Antibody variants against a DUF2187 domain-containing protein

The target is a DUF2187 domain-containing protein from Loigolactobacillus: MSKSNAKVGMIVTVKATEDMQAPFKGRIEKVYENAALLTITDYDARDELNVKALHDKIVVSLKQLKKVS

The starting binder is an antibody Fv: VH: QVQLQESGPGLVKPSQTLSLTCSFSGFSSDFLRLTFGWIRQPSGKGLEWLAHIGVEDITDYNPSLKSRLTISKDTSKNQVSLKITSVTAADTAVYFCAHILIRIRAFDYWGQGTLVTVSS VL: DIQMTQSTSSLSASVGDRVTITCRASQSVKSVLNWYQQKPGKAVKLLIYYASNLQSGVPSRFSGSGSGTDYTLTISSLQQEDFATYFCQQFYDLPLTFGQGTKLEIK

Backbone model:
Amino acid sequence: MSKSNAKVGMIVTVKATEDMQAPFKGRIEKVYENAALLTITDYDARDELNVKALHDKIVVSLKQLKKVS
Amino acid sequence: QVQLQESGPGLVKPSQTLSLTCSFSGFSSDFLRLTFGWIRQPSGKGLEWLAHIGVEDITDYNPSLKSRLTISKDTSKNQVSLKITSVTAADTAVYFCAHILIRIRAFDYWGQGTLVTVSS
Amino acid sequence: DIQMTQSTSSLSASVGDRVTITCRASQSVKSVLNWYQQKPGKAVKLLIYYASNLQSGVPSRFSGSGSGTDYTLTISSLQQEDFATYFCQQFYDLPLTFGQGTKLEIK
Repeated sequence: MSKSNAKVGMIVTVKATEDMQAPFKGRIEKVYENAALLTITDYDARDELNVKALHDKIVVSLKQLKKVS
Repeated sequence: QVQLQESGPGLVKPSQTLSLTCSFSGFSSDFLRLTFGWIRQPSGKGLEWLAHIGVEDITDYNPSLKSRLTISKDTSKNQVSLKITSVTAADTAVYFCAHILIRIRAFDYWGQGTLVTVSS
Repeated sequence: DIQMTQSTSSLSASVGDRVTITCRASQSVKSVLNWYQQKPGKAVKLLIYYASNLQSGVPSRFSGSGSGTDYTLTISSLQQEDFATYFCQQFYDLPLTFGQGTKLEIK
């Protein structure tokens, strides 16, 4: 996803990352040059403790984002 | 190639503020994504977690010390800092910084530690 | 707070021995339990995470097991470089807590 297409409030899907074991959904809170800050909204039960440790917040590369629509 | 290095004052007088800095390099992820913590070890004693800081400066503090601790990140310098106010002899310890890999919930890289002595 | 107890503070052994170090949590940590190795003057080293997963670069003679409240670190054939202090640590809930350590010494 390009920076110009990433908007605050947009719901996106993200594949597994270094911090998350499974794919998840999040809401864009901020857009940086090559990344976005997300609030994690939907996640696999395997990641429950990881989401708690992250305080529901994760930074992910824009390249890993897909709009849910 | 991952490196963490603590820097501290060595000696601090009681009631003063102890300031520590951790410099890091060699991580493949950028600074925005990284979580770092501080752990201390008094002489001949066990390890005590103090604090950690992650994305958007989201922090967790050991509640037994929370009123005296401040952890911060400096993105421009690739540094994490810890301050402990109103120190006493009980704060004499080796202080470690470490990286936290959240997915495995572990301190996967540590610095070598820096000794801080609180003495008159 | 979750207390981590290593009942043995010091353990003597010889090169080639099989060594087991134990750790008990005051409540279940659901296998979110790590083992670290500490040597004087060196950075602390992660050995085992999630009770049984071997960290990259750690020799295969190290292994971890356990669940719930009871966990063990095993060294299958002790080497000269394995004489160190070993800590367990839970990352299940805050505050993060460590066992007091088990010092492995030359017999």

The site spans a target loop from T17 to Q21, a helical stretch including L49, N50 and K52, the loop residues Y32 and H55, and strands bearing K30, L37, K57 and V59. Residues are numbered sequentially along each chain, not by an antibody scheme. Every structure and binding effect described here is computed, not measured. Each trial edits the parent sequence, meaning the best design so far.

1. What does light-chain Y92I, in CDR-L3, do? Result: The edit is predicted to be neutral, and the parent sequence stays. Tyrosine rests against target L49, whereas isoleucine only grazes it. The closer contact made by the ring seems to add little.

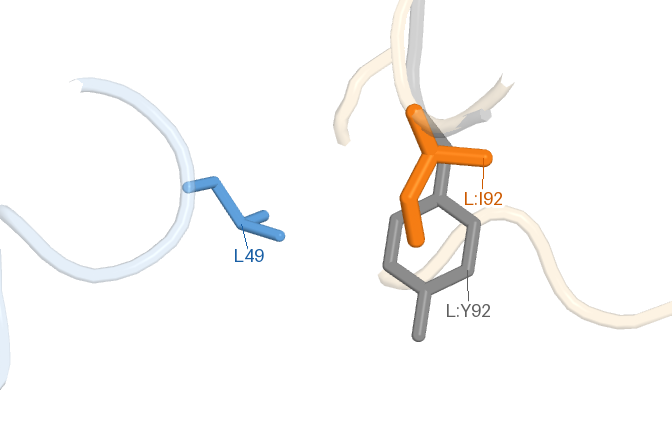
Light-chain Y92I beside target L49, with the old side chain gray, the new one orange and the target blue. These views use one predicted model apiece and draw its polar contacts as dashes; only those that persist from model to model count as bonds in the text.

2. How does heavy-chain S28R, in CDR-H1, fare? Result: It ranks about level with the parent sequence and is not kept. Serine lies at the fringe of target E18. An arginine could in principle pair with that acid, but this one makes no lasting target contact.

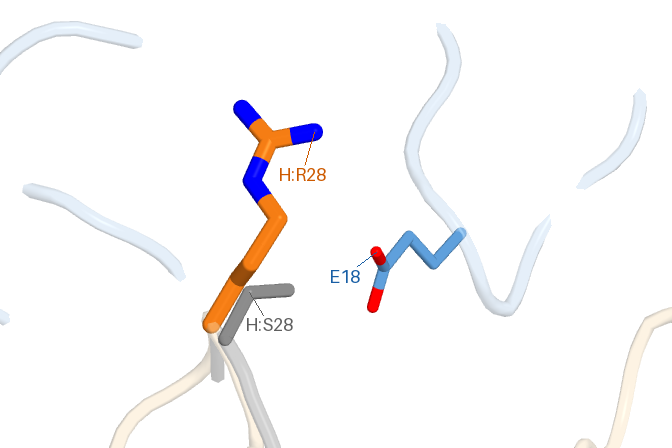
Heavy-chain S28R with target E18.

3. What about its neighbor, with heavy-chain S29A? Result: The modelled interface scores much the same, so serine stays. Alanine gives up a hydrogen bond to target E18, while the backbone of heavy-chain R103 gains one to target Q21. Either the serine bond is worth little or the new bond offsets its loss.

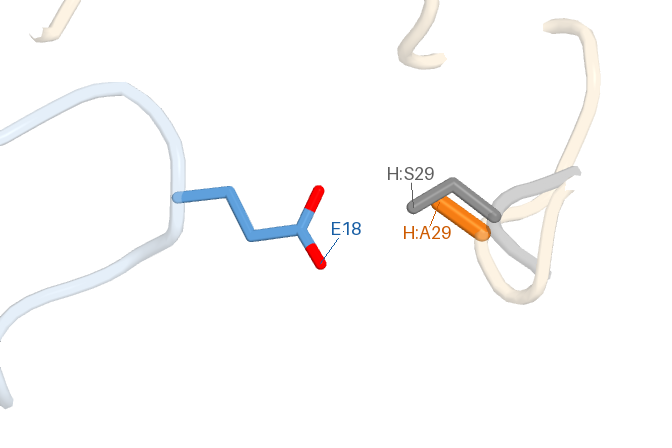
Heavy-chain S29A with target E18.

4. What follows from heavy-chain R105L, in CDR-H3? Result: The modelled interface improves greatly, and this variant becomes the parent sequence. Arginine lies against target L49 and hydrogen-bonds to its backbone, while leucine keeps the packing without the bond. A compact nonpolar side chain probably suits the target leucine better than a long charged one, which is costly to withdraw from water.

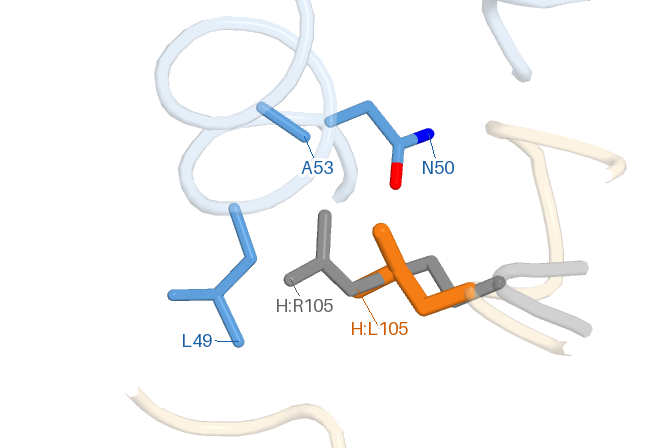
Heavy-chain R105L with target L49, N50 and A53.

5. Does light-chain N53S, in CDR-L2, matter? Result: The predicted effect is negligible, and the parent sequence stands. Neither asparagine nor serine holds a contact with the target, which fits the lack of change.

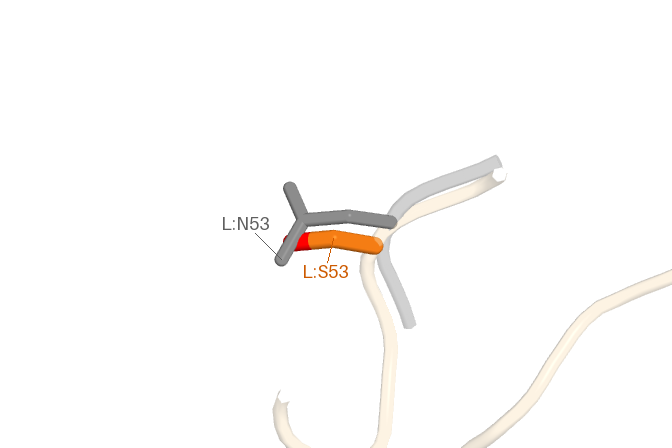
Close-up of light-chain N53S.

6. What happens with heavy-chain D60A, in CDR-H2? Result: The variant ranks far lower and is dropped. Aspartate sits against target H55 and hydrogen-bonds to it, and alanine loses both interactions. Unlike the serine bond of trial 3, this polar contact appears to be an anchor.

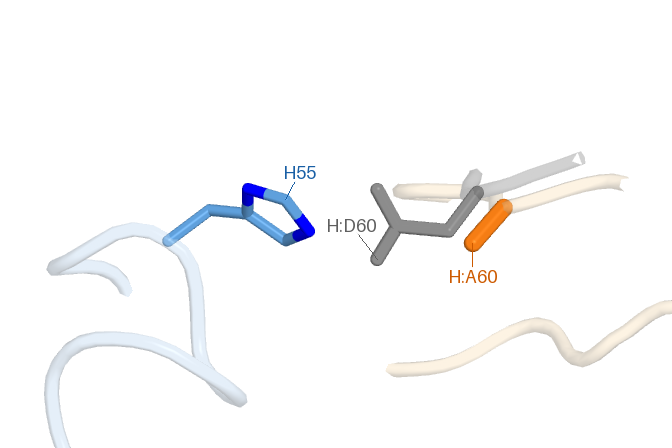
Heavy-chain D60A with target H55.

7. How do heavy-chain I104Y, in CDR-H3, and light-chain K30R, in CDR-L1, fare together? Result: The pair is superior by the score, and both edits enter the parent sequence. Tyrosine brushes target Q21, where isoleucine has no regular contact, and neither residue at light-chain position 30 engages the target steadily. Nearby, heavy-chain R103 gains a hydrogen bond to the backbone of target T17, and heavy-chain L101 leaves target E18. CDR-H3 may be settling differently against the target loop, but neither edit can be credited alone.

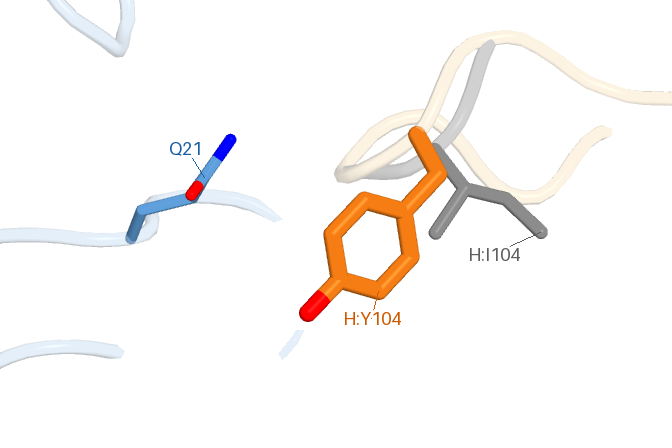
Heavy-chain I104Y with target Q21.

8. What if heavy-chain L105Y is combined with light-chain Y50V, in CDR-L2? Result: The modelled interface deteriorates sharply, and neither edit is kept. Like the parent's leucine, the new tyrosine lies against target L49 and N50, and it adds hydrogen bonds to the side chain and backbone of N50. Heavy-chain I102 also gains contact with target A53, while the light-chain valine loses a faint contact with target L49. The added contacts do not explain the decline. The ring may be too bulky, or light-chain Y50 may support CDR-H3, and this trial cannot separate the two.

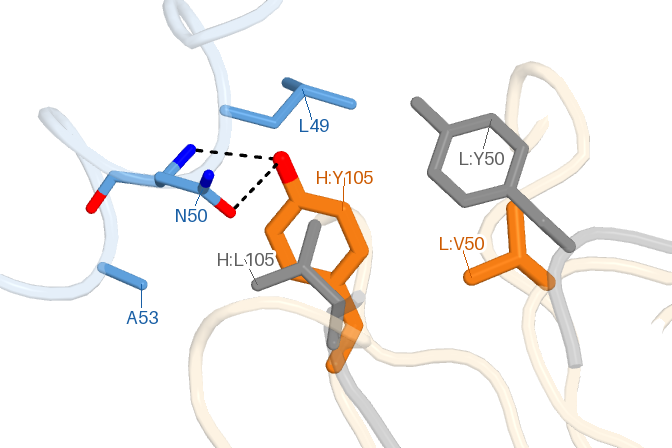
Heavy-chain L105Y and light-chain Y50V with target L49, N50 and A53.

9. What comes of heavy-chain D30N, in CDR-H1? Result: The ranking hardly moves, so aspartate remains. Neither side chain has a consistent target partner, and the negative charge here seems unimportant.

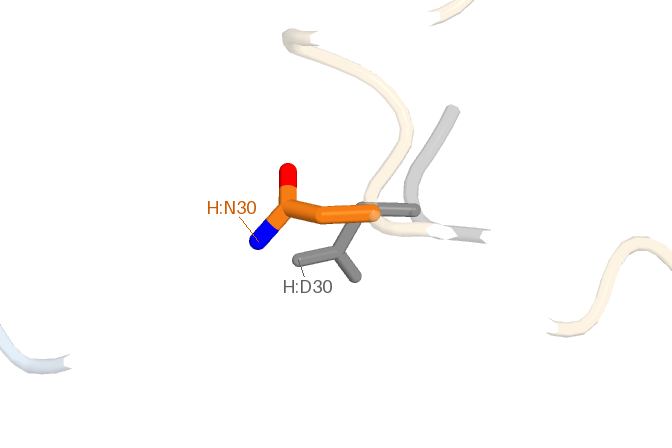
Close-up of heavy-chain D30N.

10. And heavy-chain F31Y, one position along? Result: The edit is predicted to be beneficial and joins the parent sequence. Neither ring makes a sustained target contact, but heavy-chain R33 now lies against target E18 and D19 and forms a salt bridge with E18. The effect is probably indirect, with the added hydroxyl shifting CDR-H1 so that its arginine meets the acidic target loop.

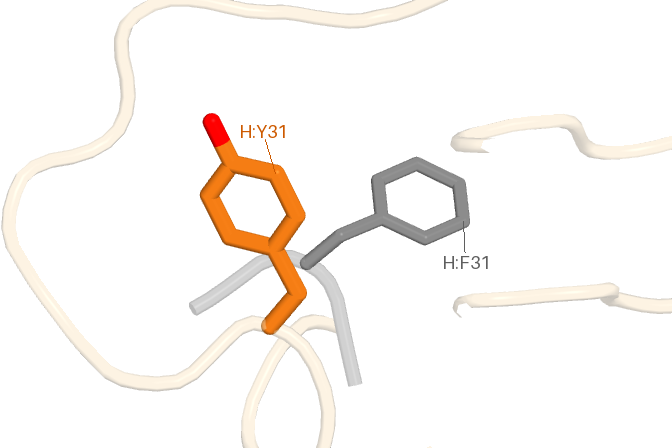
Close-up of heavy-chain F31Y.

11. How does CDR-H3 respond to heavy-chain Y104G? Result: The predicted effect is negative, and tyrosine is retained. In the current parent sequence the ring leans on target Q21. Glycine loses that contact, and heavy-chain L105 also parts from target N50. The side chain may both supply surface and steady a loop that glycine leaves more flexible.

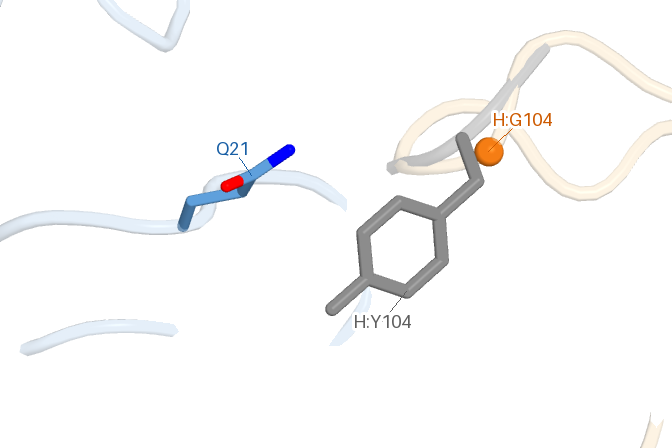
Heavy-chain Y104G with target Q21.

12. What does heavy-chain D60H do in CDR-H2? Result: It is far inferior by the score and is set aside. Histidine only skims target H55, without the hydrogen bond that aspartate makes. Heavy-chain R33, Y104 and L105 also lose their packing against target D19, Q21 and N50, respectively. Since both alanine and histidine fall well short, the position seems to need the small, charged hydrogen-bond acceptor that aspartate provides.

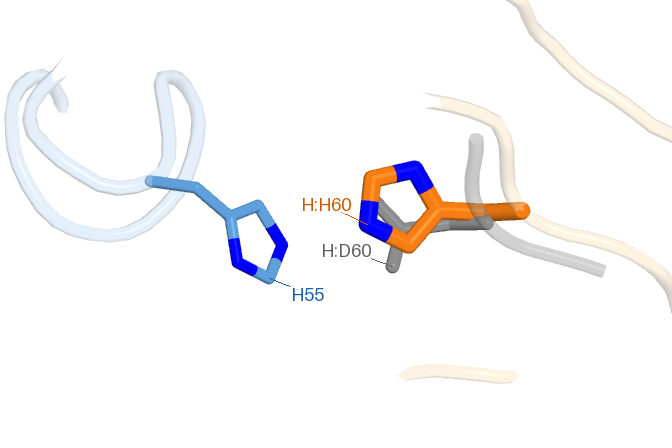
Heavy-chain D60H with target H55.

13. What is the effect of heavy-chain D30S together with light-chain D93T, in CDR-L3? Result: The pair is predicted to be neutral and is not carried forward. Serine loses a marginal contact with target A35, and threonine loses the salt bridge to target K52. That bridge may contribute little, as is common when water competes for both charges.

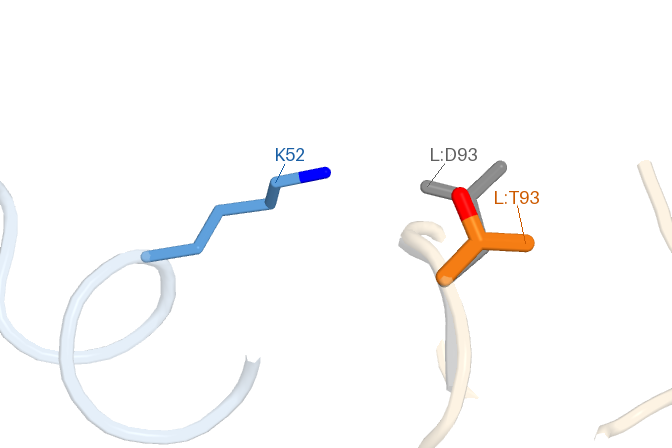
Light-chain D93T with target K52.

14. What happens when heavy-chain L105R restores the starting residue? Result: The design ranks far lower, and leucine stays. Arginine still meets target L49 but no longer N50. Heavy-chain R33 loses its packing against target E18 and D19, as does heavy-chain Y104 against target Q21. New contacts from heavy-chain L101 to target E18 and from heavy-chain I102 to target A53 evidently do not compensate. The preference seen in trial 4 thus holds in a changed background.

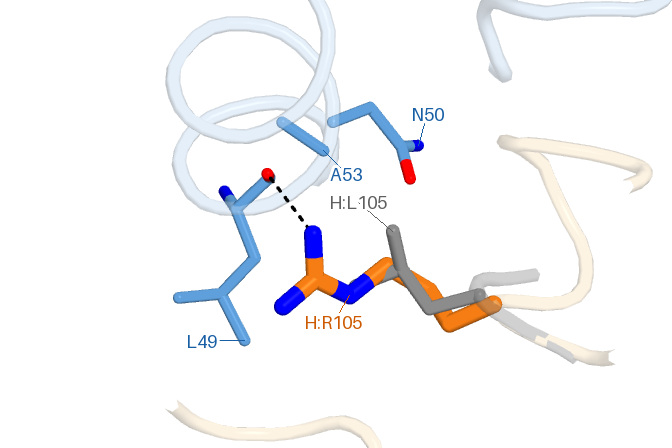
Heavy-chain L105R with target L49, N50 and A53.

15. Where does heavy-chain R103Y, in CDR-H3, rank? Result: It is predicted to be strongly deleterious and is discarded. Arginine runs along target E18, D19 and Q21 and hydrogen-bonds to the backbone of T17. Tyrosine covers E18, D19 and Q21 and reaches target M20, but lacks that bond. Heavy-chain R33, Y104 and L105 lose the same contacts as in trial 12. This acidic loop probably favors a flexible, positively charged donor over aromatic surface.

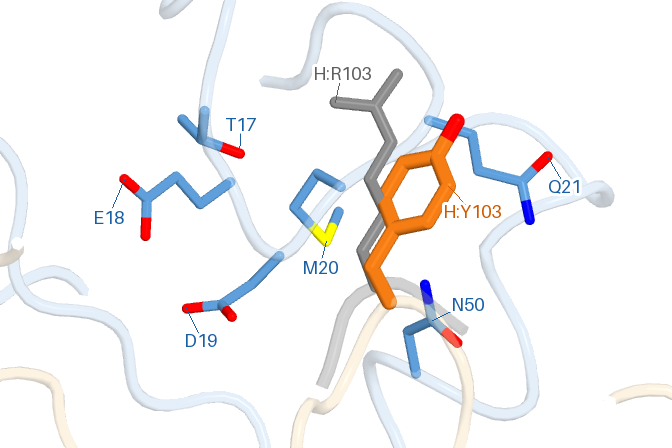
Heavy-chain R103Y with target T17, E18, D19, M20, Q21 and N50.

16. What about heavy-chain V55I, in CDR-H2, paired with light-chain R30N, in CDR-L1? Result: The modelled interface deteriorates greatly, so the parent sequence is unchanged. Valine fits against target K57 and V59, and isoleucine reaches I58 as well. Meanwhile, heavy-chain L32 loses its packing against target Y32, and heavy-chain R33 against target E18 and D19. The light-chain asparagine gives up a glancing contact with target E48. Isoleucine's extra carbon may displace CDR-H1, or the lost positive charge may matter, but neither edit is tested alone.

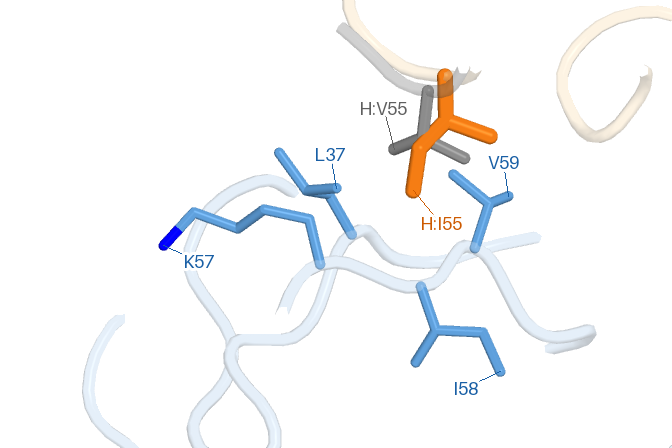
Heavy-chain V55I with target L37, K57, I58 and V59.

17. How does light-chain D93Q, in CDR-L3, compare? Result: It scores about the same and is not adopted. Glutamine loses the salt bridge to target K52 and finds no other steady partner. This single edit supports the reading of trial 13 that the bridge is dispensable.

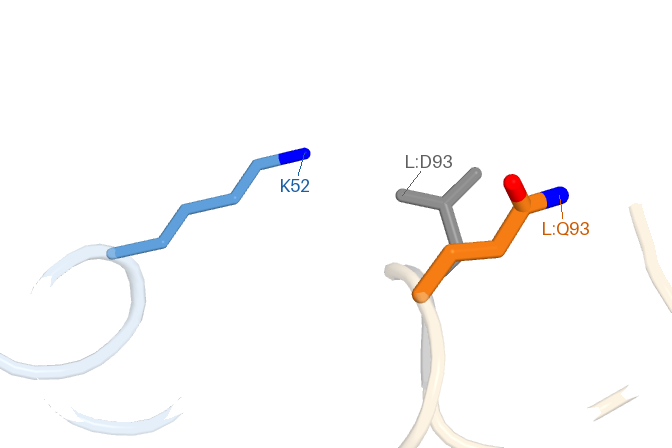
Light-chain D93Q with target K52.

The best design overall carries heavy-chain F31Y, I104Y and R105L with light-chain K30R. It ranks far higher than the start, and its interface is predicted with confidence.

Its sequence is: VH: QVQLQESGPGLVKPSQTLSLTCSFSGFSSDYLRLTFGWIRQPSGKGLEWLAHIGVEDITDYNPSLKSRLTISKDTSKNQVSLKITSVTAADTAVYFCAHILIRYLAFDYWGQGTLVTVSS VL: DIQMTQSTSSLSASVGDRVTITCRASQSVRSVLNWYQQKPGKAVKLLIYYASNLQSGVPSRFSGSGSGTDYTLTISSLQQEDFATYFCQQFYDLPLTFGQGTKLEIK

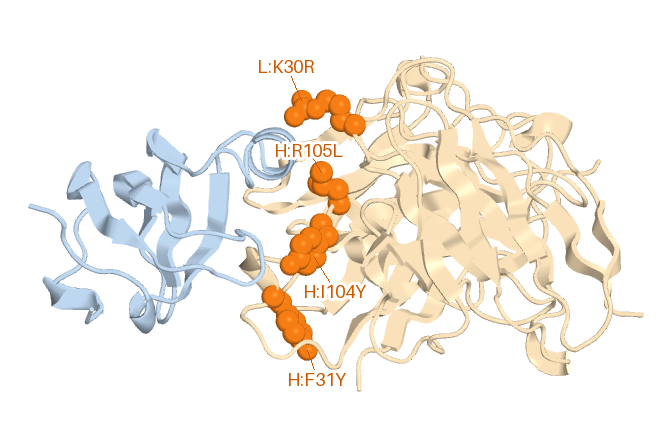
The final complex, with the target pale blue, the binder pale orange and the side chains that differ from the start as orange spheres.

What, then, does this target want from a binder? The predictions favor an interface carried mainly by the heavy chain. They favor a compact nonpolar leucine at heavy-chain 105 against target L49 and N50, an aspartate at heavy-chain 60 to bond with target H55, and an arginine at heavy-chain 103 along the acidic target loop. Tyrosine is preferred to glycine at heavy-chain 104, beside target Q21. It is also preferred to phenylalanine at heavy-chain 31, where it may help heavy-chain R33 pair with target E18 and D19.

Around the target's strands, the final model places nonpolar heavy-chain L32, V55 and I58 against target Y32, H55, K57 and V59, and pairs heavy-chain E56 with target K30, although no trial isolates these binder residues. Heavy-chain 28 to 30 and light-chain 53, 92 and 93 tolerate the substitutions tried.

The predictions argue against arginine at heavy-chain 105, alanine or histidine at 60, tyrosine at 103 and glycine at 104. Larger side chains at heavy-chain 55 and 105 also call for caution, though isoleucine and tyrosine there are seen only in paired edits. Across these variants, a side chain's fit to the local chemistry appears to be a better guide to predicted binding than the number of contacts it makes.